The target was the regulatory subunit of a cation:proton antiporter from Bacillaceae, or possibly one domain of it.

Target sequence: MAFSDLIIEGCKVEKGAKSIGRTLGELAVRQNYDVTVIAIIKHNQDKLLNPGADALIEENDTLVLSGERNHLKKLSHQFL

Starting minibinder sequence: SWDSIAVRALNKRPLKVTNRVFDNGGNPMVATEEEIAFLEAQAKKLKKIIKGMKPGRKRLVAETLVLILEQIVKSYKAQKAAQ

This is the structural model for those sequences.
């Protein structure tokens, strides 16, 4: 085994998630968790590819995440 | 409600290239020509896998990854042609 595998996962922003109403920049997920948000699939199914720091996270969005499994787990526990 | 795409069907290399592009403001020119060709091949492979997937969140995530890979490839080719 060489290194931790990078994976891609979708994570639904459910009711009560701490991320609701915050921007990607405010959460700083790359800097704090070494996880990249590569897309946001909005509630109405519009897709924001390579979203910027000002992209807003809303209830029922699906975050398309890239990162190591253990980093994605930590992010989920704290924000999602 | 943590949804996971079929990770083992994807090579981690296209995700590494994608992350590097996104870490550099979405600039596809940080990728090499060989890496771009690899992304293009992976997008085509993923499209074939998607055809066999049931409708649902996993398929939607996979489709979104294809769009991302194709966007990087298209942008690289367009910028290269403008040089």
């Amino acid at each position: 085994m060489a290194f931790s595998d990078l994976i891609i996962e979708g994570c639904k922003v459910e009711k009560g998630a701490k991320s609701i109403g915050r921007t990607l920049g405010e959460l700083a997920v790359r800097q704090n968790y070494d996880v990249t948000v590569i897309a946001i699939i909005k509630h109405n199914q519009d897709k924001l590819l390579n979203p910027g720091a000002d992209a807003l996270i809303e209830e029922n969005d699906t975050l398309v995440l890239s990162g190591e499994r253990n980093h994605l787990k930590k992010l989920s526990h704290q924000f999602l | 409600s943590w949804d996971s795409i079929a990770v083992r069907a994807l090579n981690k290399r296209p995700l590494k290239v994608t992350n590097r592009v996104f870490d550099n403001g979405g600039n596809p020119m940080v990728a090499t020509e060989e890496e771009i060709a690899f992304l293009e091949a992976q997008a085509k492979k993923l499209k074939k896998i998607i055809k066999g997937m049931k409708p649902g969140r996993k398929r939607l995530v996979a489709e979104t990854l294809v769009l991302i890979l194709e966007q990087i490839v298209k942008s690289y080719k367009a910028q290269k042609a403008a040089q």

All structures and changes in binding were computed, not determined by experiment.

The first variant carried K16M, in helix 1 of the binder, and ranked about level with the starting design. The lysine had rested against target L6, whereas methionine only grazed it, and binder S1 lost its hydrogen bond to target E14. The more hydrophobic side chain thus brought no closer packing, and it was not kept.

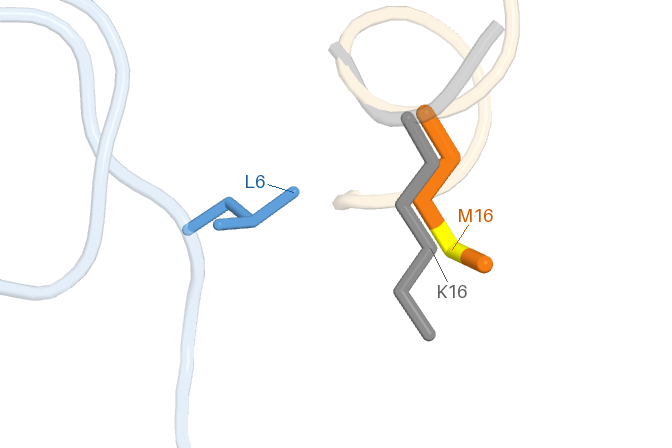
Binder K16M beside target L6, with the old side chain in gray, the new one in orange and the target residue in blue. Throughout, dashed lines are the polar contacts of just the one model drawn; the text follows the consensus of the predictions, so the two can differ.

S4R, in strand 1, left predicted affinity essentially unchanged. Like serine, arginine lay against target E9, and it added a salt bridge there. However, it also brought positive charge near target R69, and the hydrogen bond from binder S1 was again lost. These effects may have cancelled, and the starting design remained the running best.

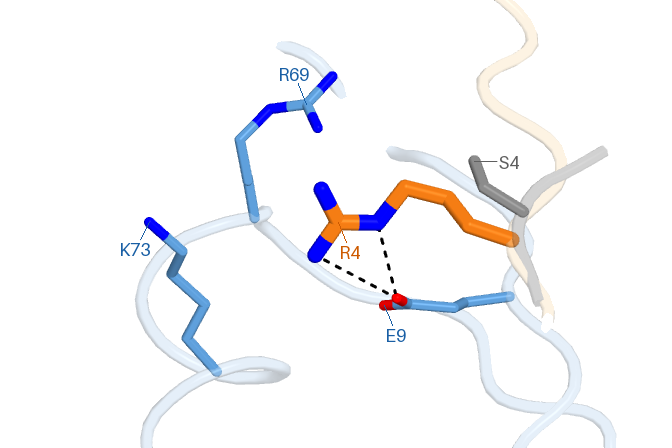
Binder S4R with target E9, R69 and K73.

I68V, in helix 3, was predicted to improve binding. Isoleucine had contacted target I38 and L49, and the shorter valine retained only L49. Elsewhere on the helix, binder V61 gained contact with target G10, and binder T64 with target I41. A smaller side chain may have let the helix settle more closely against the target's strands. This variant became the running best.

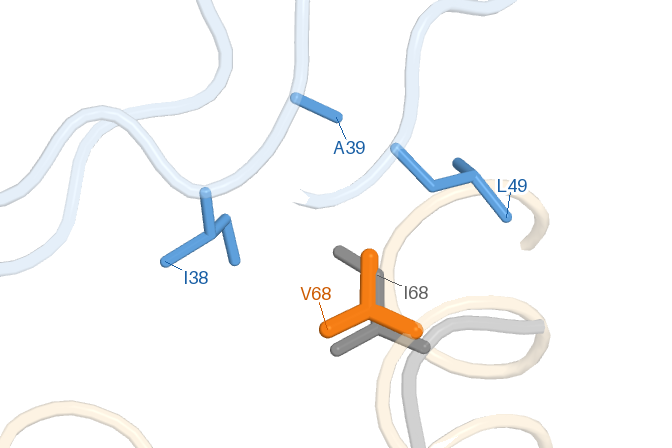
Binder I68V with target I38, A39 and L49.

Combining W2F in strand 1 with K16P in helix 1 made little difference to the ranking. Phenylalanine preserved the tryptophan's contacts with target C11, L72 and S76 and exchanged E9 for K73. Proline lay against target L6, which the lysine only brushed in the running best. A smaller aromatic ring appeared tolerable in this pairing, but neither mutation was retained.

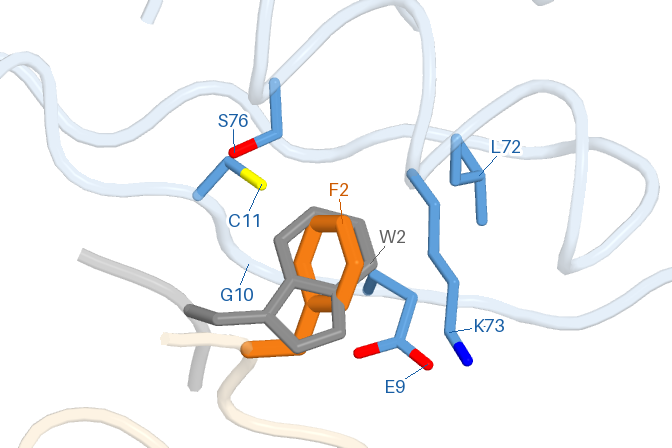
Binder W2F among target E9, C11, L72, K73 and S76.

A variant with P14A, K16I and N19D in helix 1 and L60A in helix 3 ranked higher. Binder D19 kept the asparagine's hydrogen bond to target T36 and added a salt bridge to target R30, while binder I16 reached target F3. Position 14 had no persistent contact before or after. Alanine at 60 only skimmed target I41, against which leucine had packed, and binder W2 lost target L72. The new charge pair was a plausible source of the gain, although no mutation was isolated. All four passed into the running best.

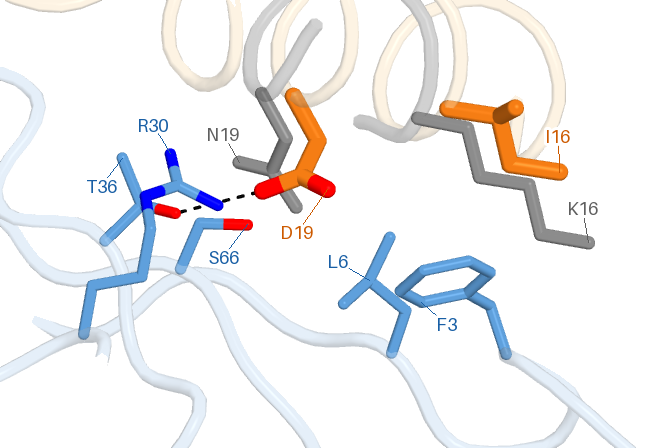
Binder N19D and K16I with target F3, L6, R30, T36 and S66.

Together, V61A and L65N in helix 3 were predicted to impair binding severely. Binder V61 had covered target G10 and V64, and binder L65 had covered target I8. The variant could not be placed reliably on the target, so its contacts were unknown. Shrinking one hydrophobic side chain and making the other polar probably undermined the helix's nonpolar binding face. Both mutations were discarded.

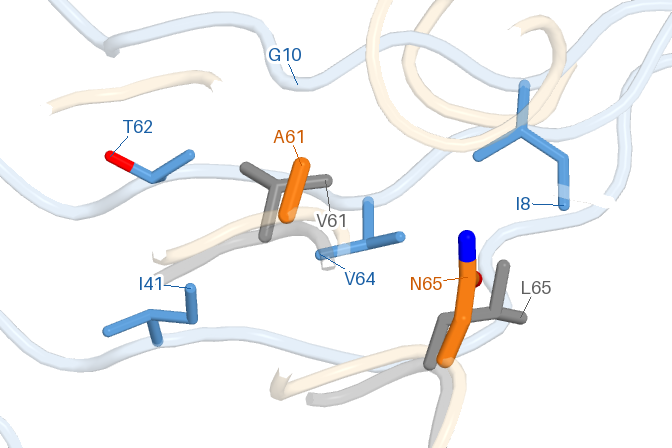
Binder V61A and L65N, superimposed on the earlier pose, with target I8, G10 and V64.

The combination of D3E in strand 1, D19L and F22K in helix 1, and V66I in helix 3 ranked far lower and was dropped. No dependable complex emerged. In the running best, binder D3 had only glancing contacts and V66 no steady ones, whereas D19 bonded to target R30 and T36, and binder F22 lay across target T36, I38 and N50. Removing the acid while adding a lysine near target R30 was a likely cause, though the four effects could not be separated.

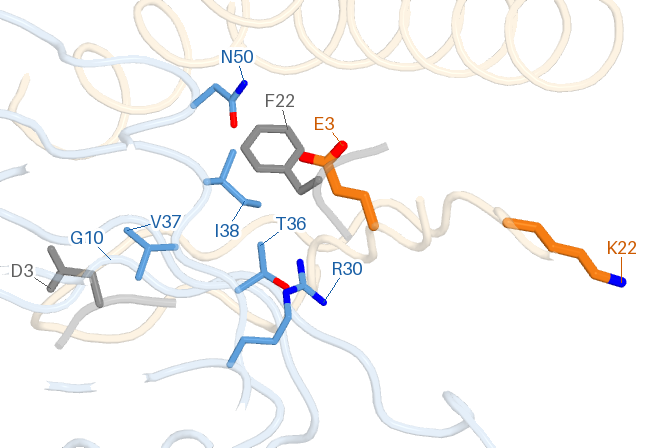
Binder F22K and D3E, overlaid on the earlier pose, with target G10, R30, T36, I38 and N50.

With S1R at the N terminus, I5L in strand 1, F22L in helix 1 and T64V in helix 3, predicted affinity stayed about the same. Binder L22 retained the phenylalanine's partners, and binder V64, like threonine, contacted target I41 and K47. Position 1 lost its hydrogen bonds to target K12 and E14, while binder L5 formed a backbone hydrogen bond with target G10. Binder V61 and L67 also lost some packing. Gains and losses seemed to balance, and the running best stood.

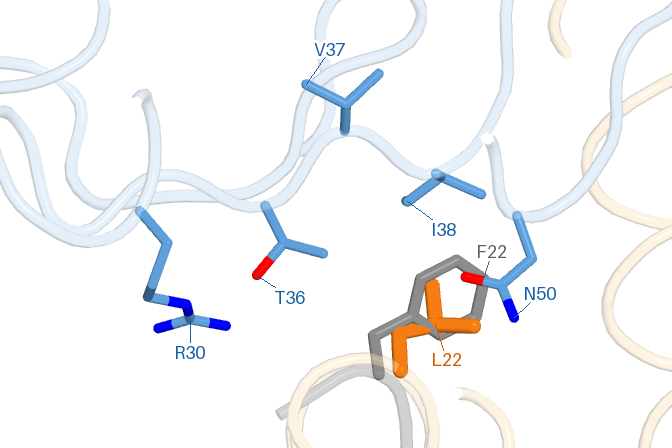
Binder F22L with target T36, I38 and N50.

The loop mutation K54R was neither favored nor disfavored by the calculation. Neither side chain engaged the target steadily, and the charge was conserved, which probably explained the result. Binder V68 lost a contact with target I38 that was present in the running best, at no evident cost. Lysine was retained.

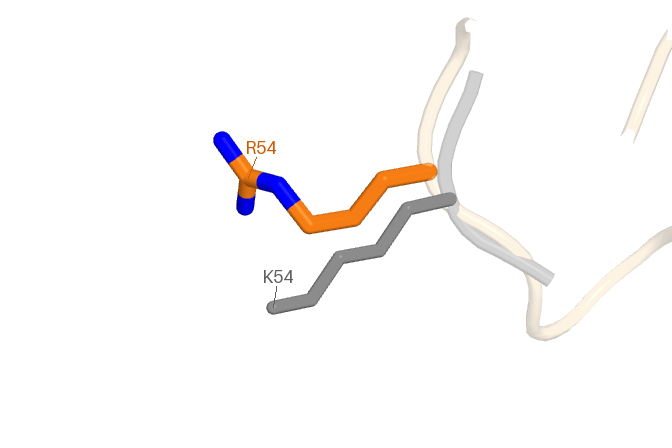
Binder K54R, with no target residue near enough to be drawn.

K12W in helix 1, paired with V61P in helix 3, was predicted to bind much worse. Binder K12 had donated a hydrogen bond to the backbone of target S4, and binder V61 had sat against target G10 and V64. The variant had no trustworthy bound arrangement. Proline lacks the amide hydrogen needed within a helix and may have distorted helix 3, although the bulky tryptophan could also have contributed. Neither was carried forward.

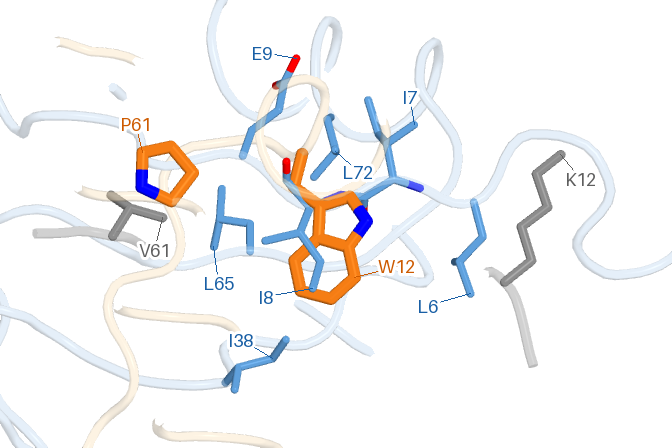
Binder K12W and V61P, placed on the earlier pose, with target L6, I7, I8, E9 and I38.

Introducing D3L in strand 1 and L15E in helix 1 decreased predicted affinity. Position 3 made only marginal contacts in either form. Binder L15 had packed against target L6 and I8, but glutamate kept only L6. The binder also shifted, separating its W2 from target S76 and breaking the hydrogen bond from its D19 to target T36. A carboxylate was probably ill suited to this hydrophobic patch, and the variant was set aside.

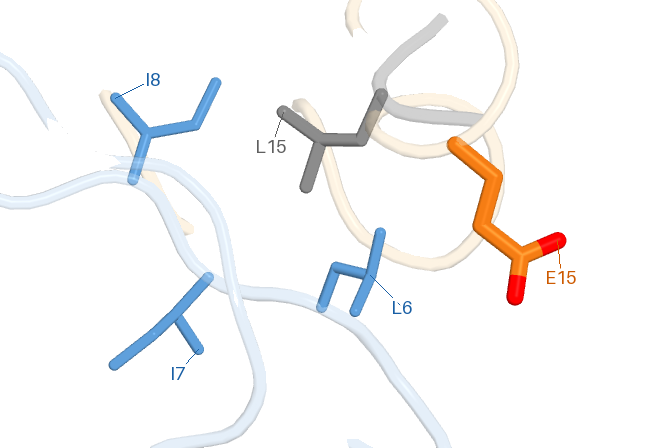
Binder L15E with target L6, I7 and I8.

F22N, in helix 1, ranked about the same as the running best and was not adopted. Asparagine stayed against target T36, gave up the ring's contact with target I38 and formed a hydrogen bond to target N50. Binder V68 also lost touch with I38. The polar interaction may have offset the lost packing, suggesting that this site did not require an aromatic ring.

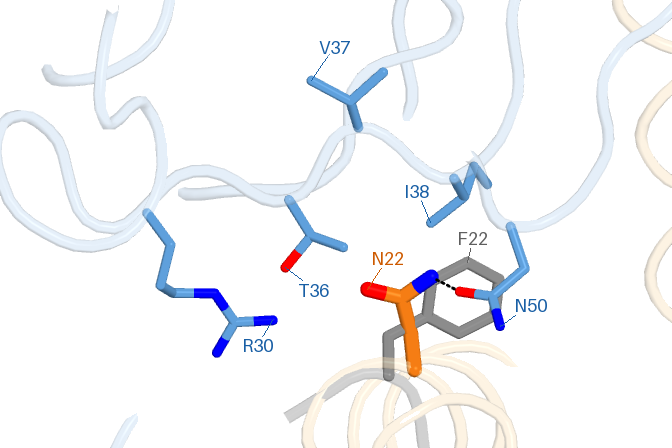
Binder F22N with target T36, I38 and N50.

G26Q, in the loop after helix 1, had no clear effect on predicted binding. Glycine had scarcely reached target N50, whereas glutamine packed against it and formed a hydrogen bond. Binder W2 and D19 gained contacts with target L72 and L6, respectively, but D19 lost its bonds to target R30 and T36, and binder V68 lost target I38. One set of interactions had apparently been traded for another, and glycine stayed.

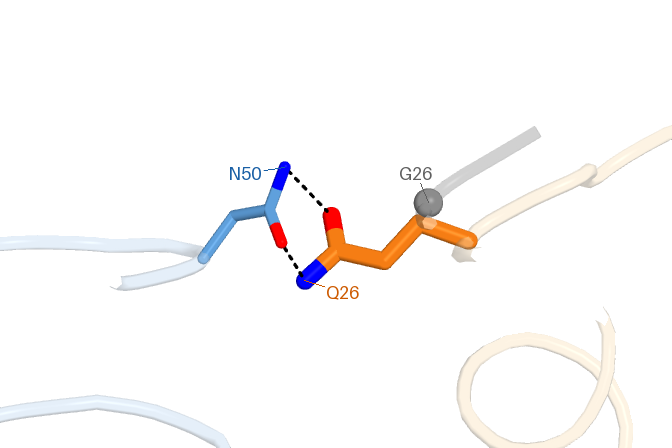
Binder G26Q beside target N50.

R57V, in helix 3, was disfavored by the calculation. Arginine had sat near the like charge of target K12, and valine removed that pairing while making only slight contact with target T62. These local changes did not explain the result. Farther away, binder K12 lost its hydrogen bond to target S4 and binder D19 its salt bridge to target R30, so the cost may have been indirect. Arginine was kept.

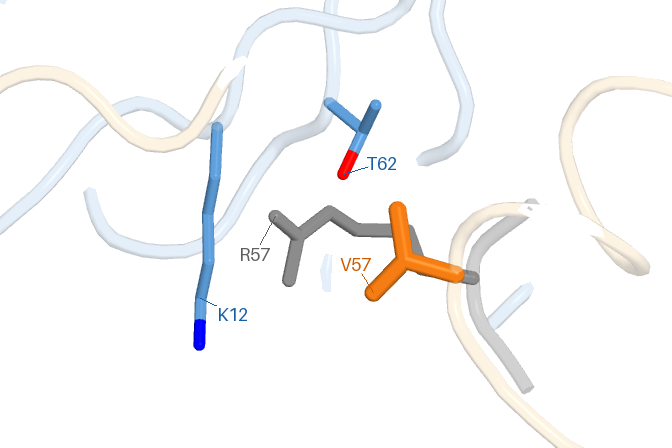
Binder R57V with target K12 and T62.

T18I and D23N, both in helix 1, increased predicted affinity. Position 18 had no lasting target contact with either side chain. Binder N23 remained against target R30, with a hydrogen bond replacing the aspartate's salt bridge. Binder S4 gained contact with target C11 and binder L65 with target I38, while binder V61 lost target G10. The charges of binder R57 and target K12 were also no longer close. With binder D19 already paired to R30, a neutral partner may have sufficed at 23, but the gain could not be assigned to either mutation. Both entered the running best.

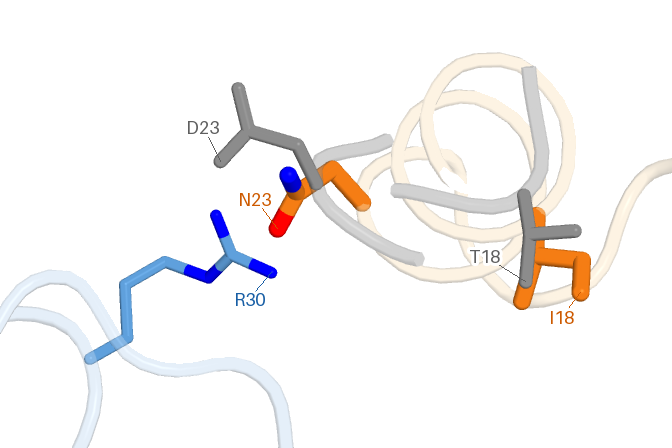
Binder D23N and T18I with target R30.

A variant bearing R57L and V68I in helix 3 ranked lower. Leucine contacted target T62, whereas arginine had lain against target K12, and isoleucine kept target I38 but lost L49. Binder S4, V61 and L65 lost their respective contacts with target C11, V64 and I38. Earlier single mutations had favored arginine at 57 and valine at 68, so either change could have contributed, and neither was kept.

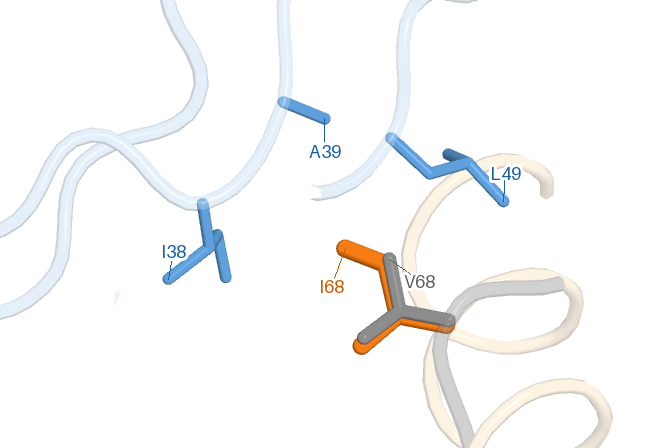
Binder V68I with target I38, A39 and L49.

D19K, F22T and N23Q in helix 1, together with G26R in the following loop, were predicted to impair binding. Binder K19 formed a salt bridge with target D34 in place of the aspartate's bonds to target R30 and T36. Of the phenylalanine's partners, threonine kept only T36. Binder Q23 touched target R30 without a hydrogen bond, and binder R26 lay against target N50. Elsewhere, binder S4 lost target C11, and the charge of binder R57 again approached target K12. The loss of polar partners for R30 offered a plausible explanation, and the running best was unchanged.

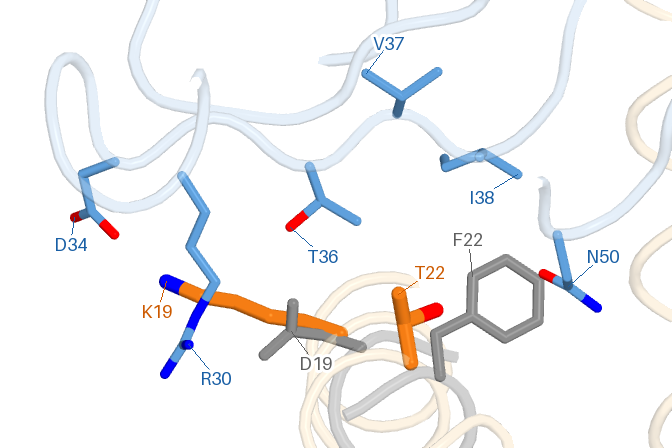
Binder F22T and D19K with target R30, D34, T36, I38 and N50.

The best design overall carried P14A, K16I, T18I, N19D, D23N, L60A and I68V. It ranked far higher than the starting design, and its interface was predicted with confidence.

Final sequence: SWDSIAVRALNKRALIVIDRVFNNGGNPMVATEEEIAFLEAQAKKLKKIIKGMKPGRKRAVAETLVLVLEQIVKSYKAQKAAQ

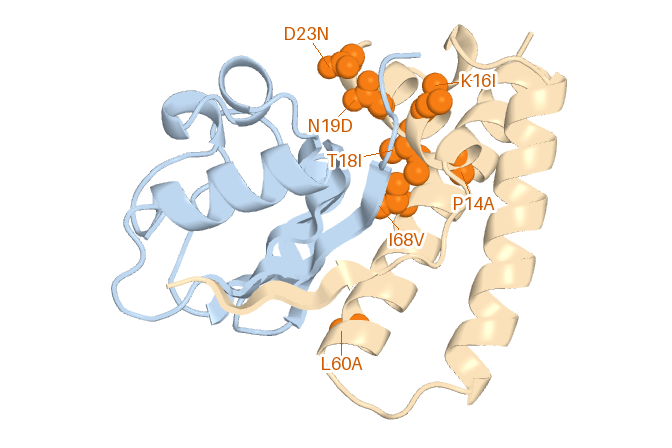
The final complex, with the target in pale blue, the binder in pale orange and side chains that differ from the start as orange spheres.

Taken together, the predictions favored a binder that paired with the target's sheet and covered its hydrophobic face. Binder D3, I5 and V7 made backbone hydrogen bonds with target K12, G10 and I8, while an aromatic residue at binder position 2 lay against target C11 and S76. Nonpolar side chains at binder positions 15, 61, 65, 67 and 68 covered target L6, I8, I38, L49 and V64, with valine preferred to isoleucine at 68. Near target R30, the favored design had aspartate at binder position 19 and asparagine at 23, although each arrived alongside other mutations. Arginine was preferred at binder position 57 despite the neighboring target lysine, whereas position 22 accommodated phenylalanine, leucine or asparagine.

The calculation disfavored aliphatic replacements for binder R57. It also disfavored variants that put a charge at 15, alanine or proline at 61, a polar residue at 65, or leucine or lysine at 19, though these were tested only in combinations. Adding a salt bridge or hydrogen bond at binder position 4 or 26 brought no predicted gain when other interactions were lost. Above all, the predictions favored an intact hydrophobic face on helices 1 and 3, bordered by acidic and neutral polar partners for target R30.